# Substitutions in a minibinder against ribosomal protein uS15

The target is small ribosomal subunit protein uS15, modelled with this sequence: MLSKRVKENVLKTNRRHDSDTGSPEAQVALLTRQIEELSNHLRKHKKDFHSRRGLLQMVANRRKHLKYLEKKDEKAYQAVIKAHGIKR

The starting design is a 65-residue minibinder: SKKDWIRLITLVIKQDRVLEELAKAFKKDEEDEDDEEVAEEIDRLLEELQKVIKEIIKALEKIQQ

Computed backbone of the complex, before any changes:
């Protein structure tokens, strides 16, 4: 009960802002924190194949989130893609 | 600010490239777990990933100011 309740309280505090669906900036920050934590775990447990799959899944999820950021600043996103030759 | 957004997008794209290479290395490692060159490649890629993550966190801090 302790860790689950603490997580729920943190999420409720974040939701009390009027942008309760989560701003694109907040979503990217949350995903980045999750990727950092899992990356740290994998440096200690390099053969944890389940965590390897989780890390790769987080990349896919963040790419979906970047599409929402692109809608907000499409010209900036396209300039970065063009400058770096990235199609994804 | 647009400069801060462009920096963030650039860093995320760089991180995605590192993660793509890591996915390839993970597959090689799963096919031959005794390959020490692949294990070293994974460690290097994880280190690179950590460096890019630190830059992303700094960029997010600037956007939130």
């Amino acid at each position: 009960m302790l860790s689950k309740r603490v997580k729920e309280n943190v999420l409720k505090t974040n939701r009390r802002h009027d942008s309760d669906t989560g701003s694109p900036e907040a979503q990217v920050a949350l995903l980045t924190r999750q990727i950092e934590e899992l990356s740290n775990h994998l440096r200690k447990h390099k053969k944890d194949f389940h965590s390897r799959r989780g890390l790769l899944q987080m990349v896919a999820n963040r790419r979906k989130h970047l599409k929402y950021l692109e809608k907000k600043d499409e010209k900036a996103y396209q300039a970065v893609i063009k400058a770096h030759g990235i199609k994804r | 600010s647009k400069k801060d957004w462009i920096r963030l997008i650039t860093l995320v794209i760089k991180q995605d490239r590192v993660l793509e290479e890591l996915a390839k290395a993970f597959k090689k490692d799963e096919e031959d777990e005794d390959d020490e060159e692949v294990a070293e490649e994974i460690d290097r890629l994880l280190e690179e990933l950590q460096k890019v993550i630190k830059e992303i966190i700094k960029a997010l801090e600037k956007i939130q100011q």

The site is largely helical. Binder helix 1 runs from a mostly nonpolar patch around target L69, A76 and V80, past target R62, to target K47, F49 and R52. Binder helix 2 follows the target from K46 back to A29. All structures and binding outcomes here are a model's in silico predictions, not measurements.

Each trial alters the reference, the best design so far, which is initially the starting design. Target residues are labelled as such; all others belong to the binder.

Trial 1. K2L, E30M and E47L remove three charges. E30 lies against target F49 and forms a salt bridge with target R52, while K2 and E47 only graze target D73 and R43, respectively. The predicted effect is neutral, and the reference stays. M30 loses the bridge and most contact with target F49, but L2 meets target A76 and L47 meets target R43, so gains may offset losses.

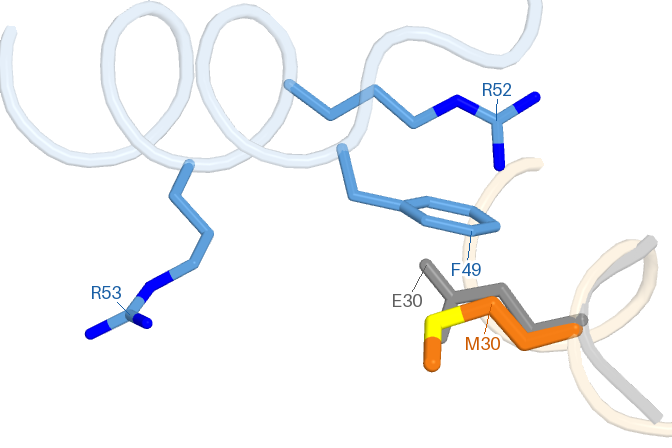
E30M, with the old side chain in gray, the new one in orange, and target F49, R52 and R53 in blue. These views use one predicted model apiece and draw its polar contacts as dashes; the text follows the consensus of the predictions, so the two can differ.

Trial 2. The substitutions are I9L, F26S and L49M. I9 rests on target Y77 and V80, F26 on target R52, and L49 lightly on target S39 and L55. By the model, binding is about as likely as before. L9 contacts target L69, A76 and Y77, and M49 reaches target I35. S26 hydrogen-bonds to target R52, which may compensate for the missing ring.

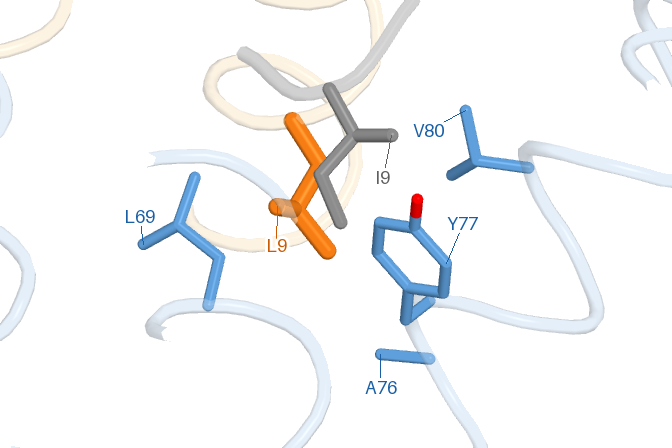
I9L with target L69, A76, Y77 and V80.

Trial 3. D29F, E47W and L60F introduce aromatic rings. D29 forms salt bridges with target K47 and R52, E47 brushes target R43, and L60 covers target A29 and T32. The predicted effect is negative. The model cannot place this binder reliably, so new contacts are unknown. Losing an acid beside two basic residues is one plausible cost.

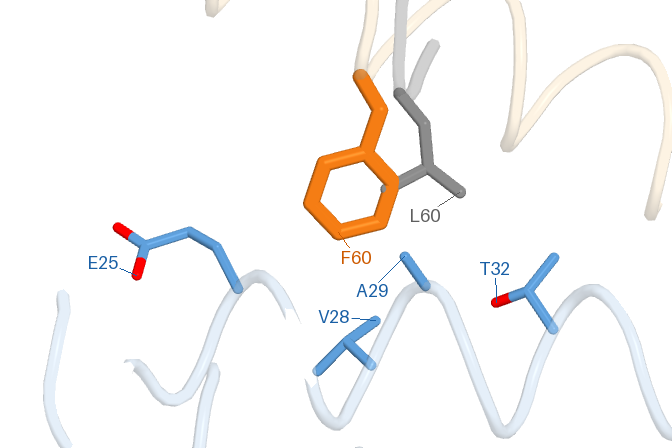
L60F with target E25, V28, A29 and T32.

Trial 4. F26I replaces the ring on target R52, E33S changes a loop residue grazing target K47 and F49, and L49E changes one grazing target S39 and L55. The variant is less likely to bind, by the model, and its placement is uncertain. Isoleucine may fit poorly at position 26, or a charge may be unwelcome near target L55.

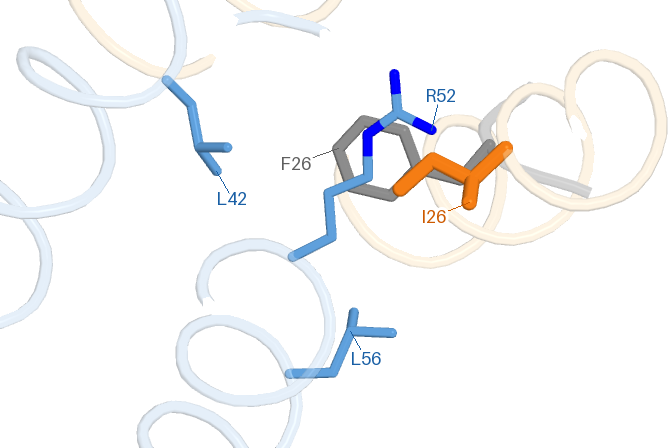
F26I with target L42, R52 and L56.

Trial 5. L8T and I9N make helix 1 more polar. L8 has no steady partner, whereas I9 touches target Y77 and V80. Predicted binding is essentially unchanged. T8 skims target L66, and N9 skims target R63 and E70. W5 gains contact with target L66, perhaps making up for the looser fit at position 9.

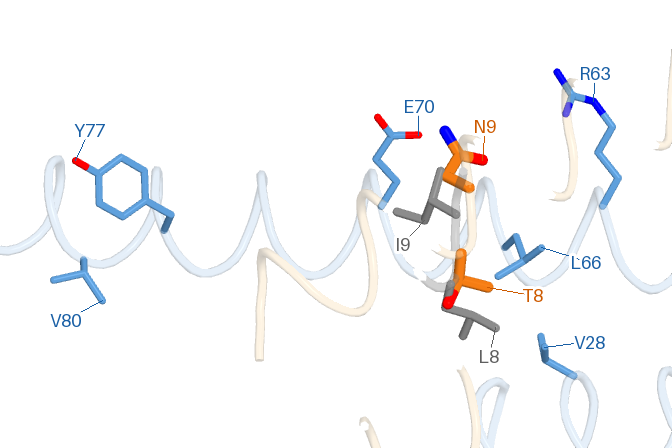
I9N and L8T with target V28, R63, L66, E70, Y77 and V80.

Trial 6. L49F enlarges a residue in marginal contact with target S39 and L55, and L60R replaces the leucine on target A29 and T32. The model finds no clear difference. F49 fits against target I35, S39 and L55, while R60 keeps contact with target A29. The aliphatic part of arginine may stand in for leucine.

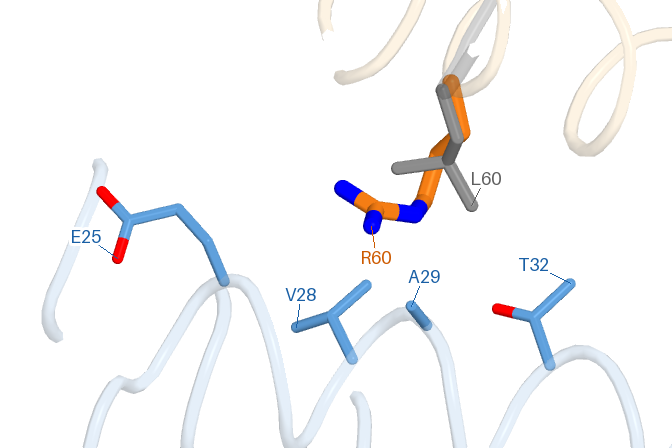
L60R with target E25, V28, A29 and T32.

Trial 7. F26T and I42A shrink two residues at target R52, which F26 leans on and I42 just reaches. The predicted effect is negative, and no dependable complex emerges. Either substitution could be responsible. Since serine is tolerated at position 26, ring loss alone seems insufficient; threonine and isoleucine share a beta branch, which may suit this helical position poorly.

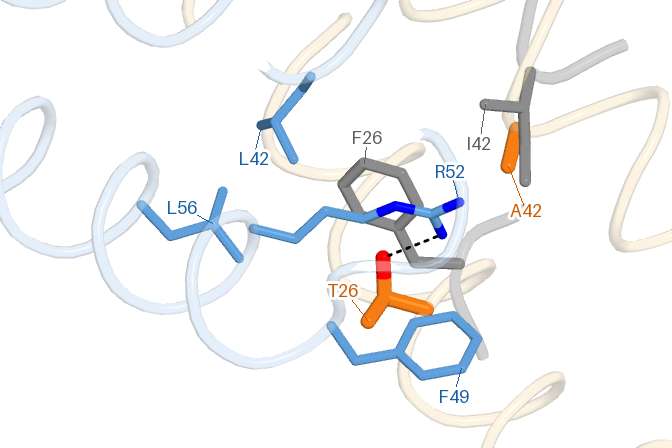
F26T and I42A with target L42, F49, R52 and L56.

Trial 8. W5Y, D16W and I56Y come together. W5 contacts target E25 and L69, D16 forms salt bridges with target R62 and R63, and I56 touches target T32. The predicted effect is neutral. Y5 shifts to target K72 and D73, W16 lies across target R62, L66 and I86, and Y56 adds target V28. Added packing may balance the lost bridges.

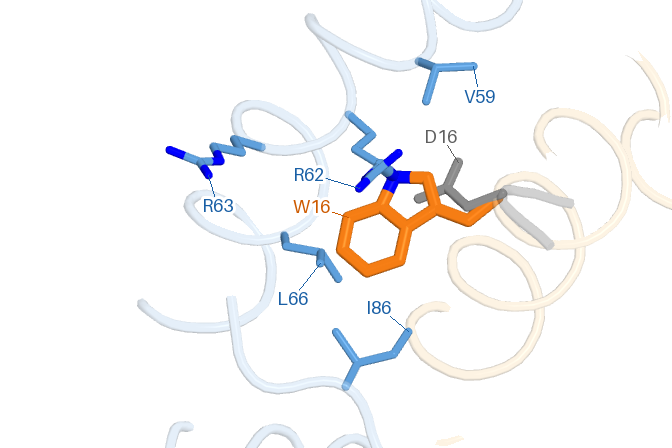
D16W with target V59, R62, R63, L66 and I86.

Trial 9. Q15E alters a residue hydrogen-bonded to target R62, and L60F alters the contact with target A29 and T32. The modelled likelihood of binding stays about level. E15 forms a salt bridge with target R62, and F60 rests on target E25 and V28, apparently even exchanges. Tolerance of L60F here points toward D29F or E47W as the problem in trial 3.

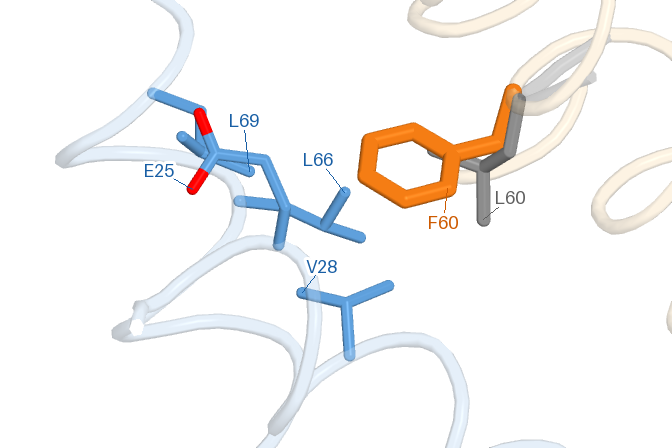
L60F with target E25, V28, L66 and L69, the old binder superimposed on the new pose.

Trial 10. D16F replaces the acid paired with target R62 and R63, and L46F enlarges the residue on target L42 and R43. The predicted effect is strongly positive, and this design becomes the reference. F16 sits among target L31, R62, H65 and L66, F46 adds target S39, and V12 moves onto target V28 and L69. The surface beside target R62 seems to offer nonpolar packing that suits a phenyl ring, although neither substitution can be credited separately.

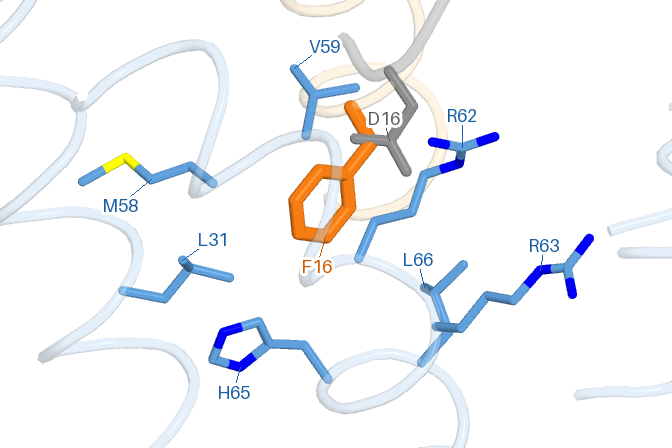
D16F with target L31, M58, V59, R62, R63, H65 and L66.

Trial 11. R17F, D43F and I56Y are made on the new reference. R17 grazes target H84 and I86, D43 pairs with target K46, and I56 touches target T32. By the model, the variant is far less likely to bind, with no trustworthy bound arrangement. I56Y is tolerated in trial 8, so suspicion falls on the added phenylalanines, whose bulk may not fit.

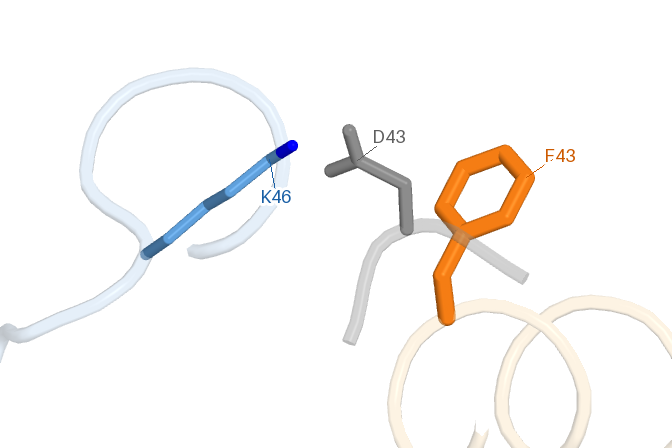
D43F with target K46.

Trial 12. E36K reverses the charge of a binder residue without steady target contact, and E47D shortens an acid now paired with target R43. The predicted effect is neutral. K36 remains free of the target and D47 keeps the salt bridge, suggesting that either acid can serve there.

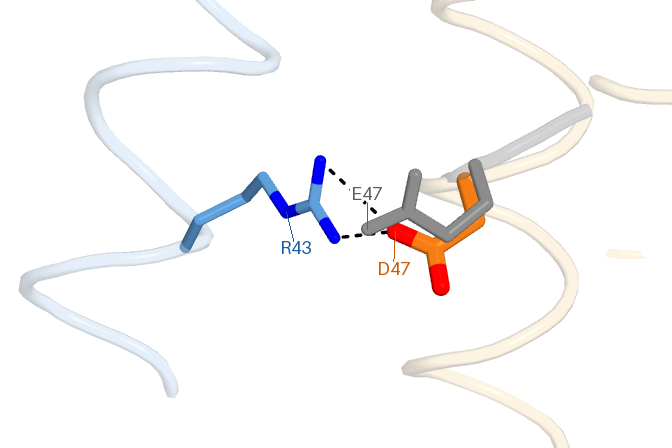
E47D with target R43.

Trial 13. Q15M and E20S change helix 1, where Q15 now lies against target I35 and E20 forms a salt bridge with target R62. The predicted effect is strongly negative. Neither new residue holds a steady contact, and W5, I6 and V12 each lose some packing. With D16 gone, E20 may be an important charge partner for target R62, though Q15M could also contribute.

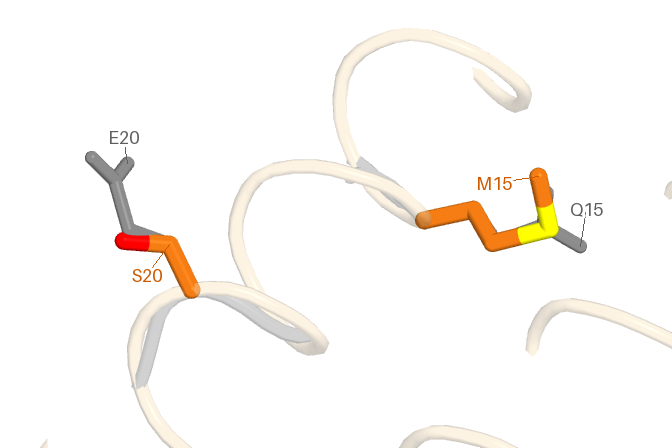
Q15M and E20S, the old binder superimposed on the new pose, with no target residue near enough to draw.

Trial 14. The substitutions are L8I, F26D and L60P. L8 contacts target V28, F26 contacts target R52 and L55, and L60 contacts target E25, V28 and A29. Binding becomes much less likely by the model, which gives no reliable placement. Proline may disrupt helix 2, and aspartate may suit target L55 poorly, but the effects cannot be separated.

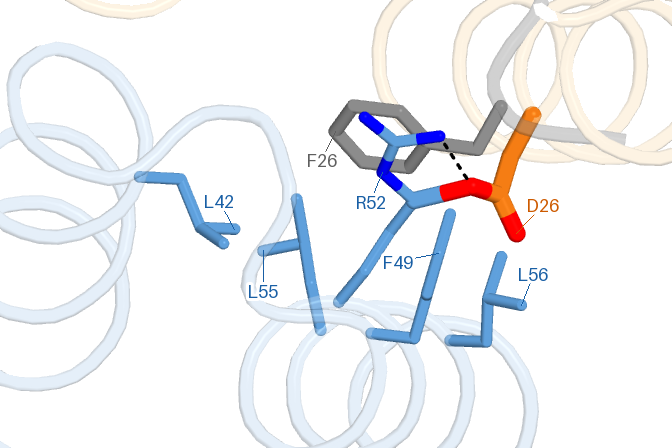
F26D with target L42, F49, R52, L55 and L56.

Trial 15. R17D reverses a charge at the edge of target H84 and I86, and L19A trims a residue lying on target I35, L55 and V59. The predicted effect is positive, and both substitutions enter the reference. D17 only brushes target R62, and A19 scarcely reaches target L55 and V59, so the contacts do not explain the gain. An acid near target R62 may improve the charge balance.

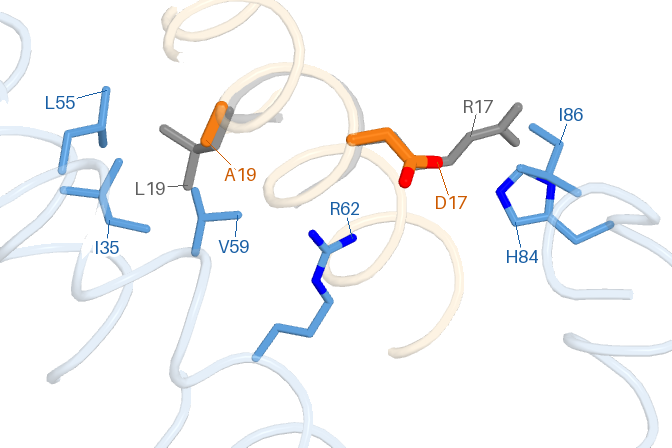
L19A and R17D with target I35, L55, V59, R62, H84 and I86.

Trial 16. Q15M, E47D and V52T are combined. Q15 rests on target I35, E47 only grazes target R43 in this reference, and V52 has no steady partner. The prediction hardly moves. M15 contacts target L31 and I35, D47 forms a salt bridge with target R43, and T52 stays unengaged. Tolerance of Q15M implicates E20S in trial 13, although the backgrounds differ.

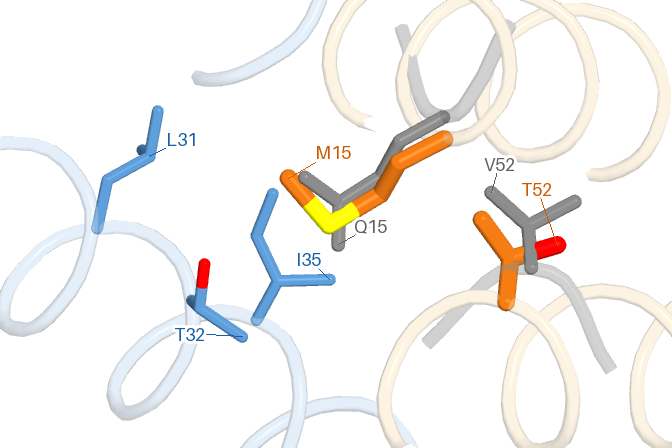
Q15M and V52T with target L31, T32 and I35.

Trial 17. I9M changes the residue on target A76, Y77 and V80, and Q50K changes one loosely touching target E36, S39, N40 and R43. The design is less likely to bind, by the model. M9 retains the same partners, while K50 brings a positive charge close to target R43. Repulsion there is the likelier cause.

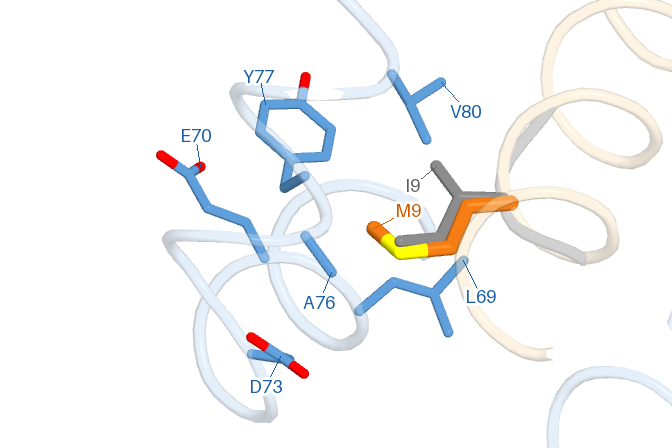
I9M with target L69, E70, D73, A76, Y77 and V80.

Trial 18. Q50R replaces the same loosely engaged glutamine, and I56F enlarges the residue on target T32. The predicted effect is large and negative. F56 adds target V28, but R50 sits near target R43, and Q15, F16 and L60 each lose some packing. Together with trial 17, this suggests that a positive charge at position 50 is unfavorable, without clearing I56F.

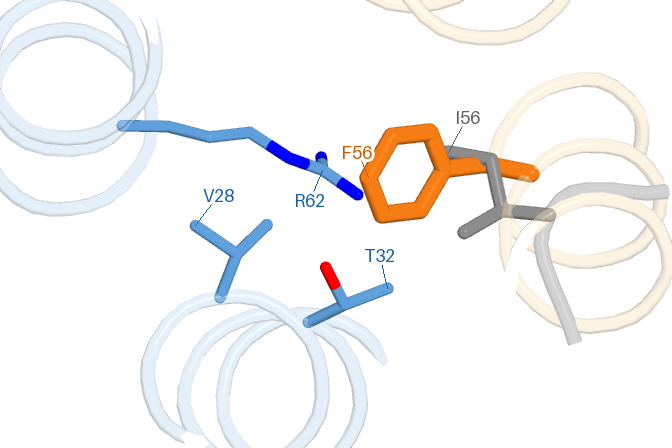
I56F with target V28, T32 and R62.

Trial 19. W5M, D43M and I57R span both helices. W5 lies on target P24 and E25, D43 pairs with target K46, and I57 just reaches target E36. The model rates this design more likely to bind, and it becomes the reference. M5 contacts target P24, D73 and A76, M43 gives up the salt bridge, and R57 forms one with target E36. Q15 also gains a hydrogen bond to target T32. The new charge pair and the flexible methionine at position 5 may both help, while the bridge to target K46 appears dispensable.

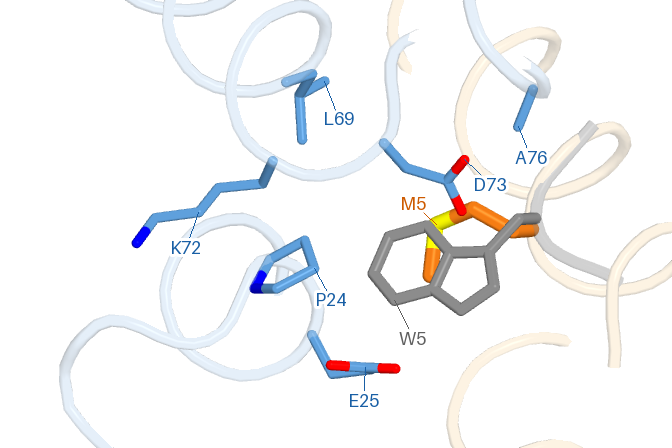
W5M with target P24, E25, L69, K72, D73 and A76.

The best design is that of trial 19, carrying W5M, D16F, R17D, L19A, D43M, L46F and I57R. By the model, it is far more likely to bind than the starting design, and its interface is predicted with confidence.

Its sequence is: SKKDMIRLITLVIKQFDVAEELAKAFKKDEEDEDDEEVAEEIMRLFEELQKVIKEIRKALEKIQQ

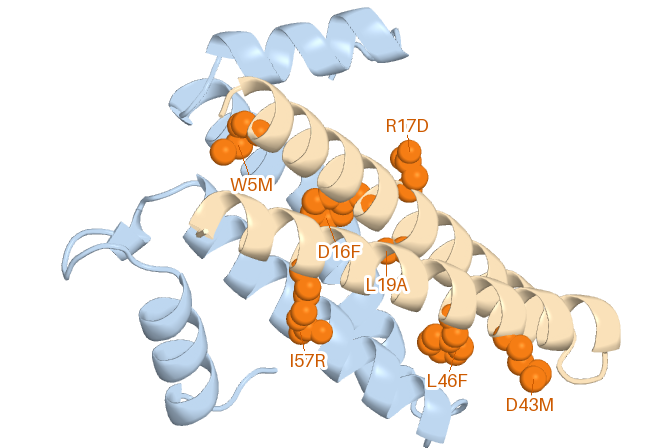
The final complex, with the target in pale blue, the binder in pale orange, and side chains that differ from the start as orange spheres.

Against this target, the predictions favor nonpolar packing along both binder helices. On helix 1, F16 sits among target L31, V59, R62 and H65, while M5, I6, I9 and V12 cover the patch around target L69, A76 and V80. F26 and F46 meet at target L42, and L49, I53, I56 and L60 follow the target helix from I35 to E25. The largest predicted gain comes with phenylalanine at both 16 and 46. Position 9 accepts varied side chains, and alanine suffices at 19.

The predictions also favor complementary charges around that packing: acids at 17 and 20 for target R62, at 29 and 30 for the region of target K47 and R52, and at 47 for target R43, with arginine at 57 for target E36. Of these, the acids at 30 and 47 appear replaceable. The predictions disfavor designs with a positive charge at 50, loss of the acid at 20 or 29, isoleucine, threonine or aspartate at 26, phenylalanines at 17 and 43, or proline at 60. Because every trial combines substitutions, each preference for a single position remains an inference.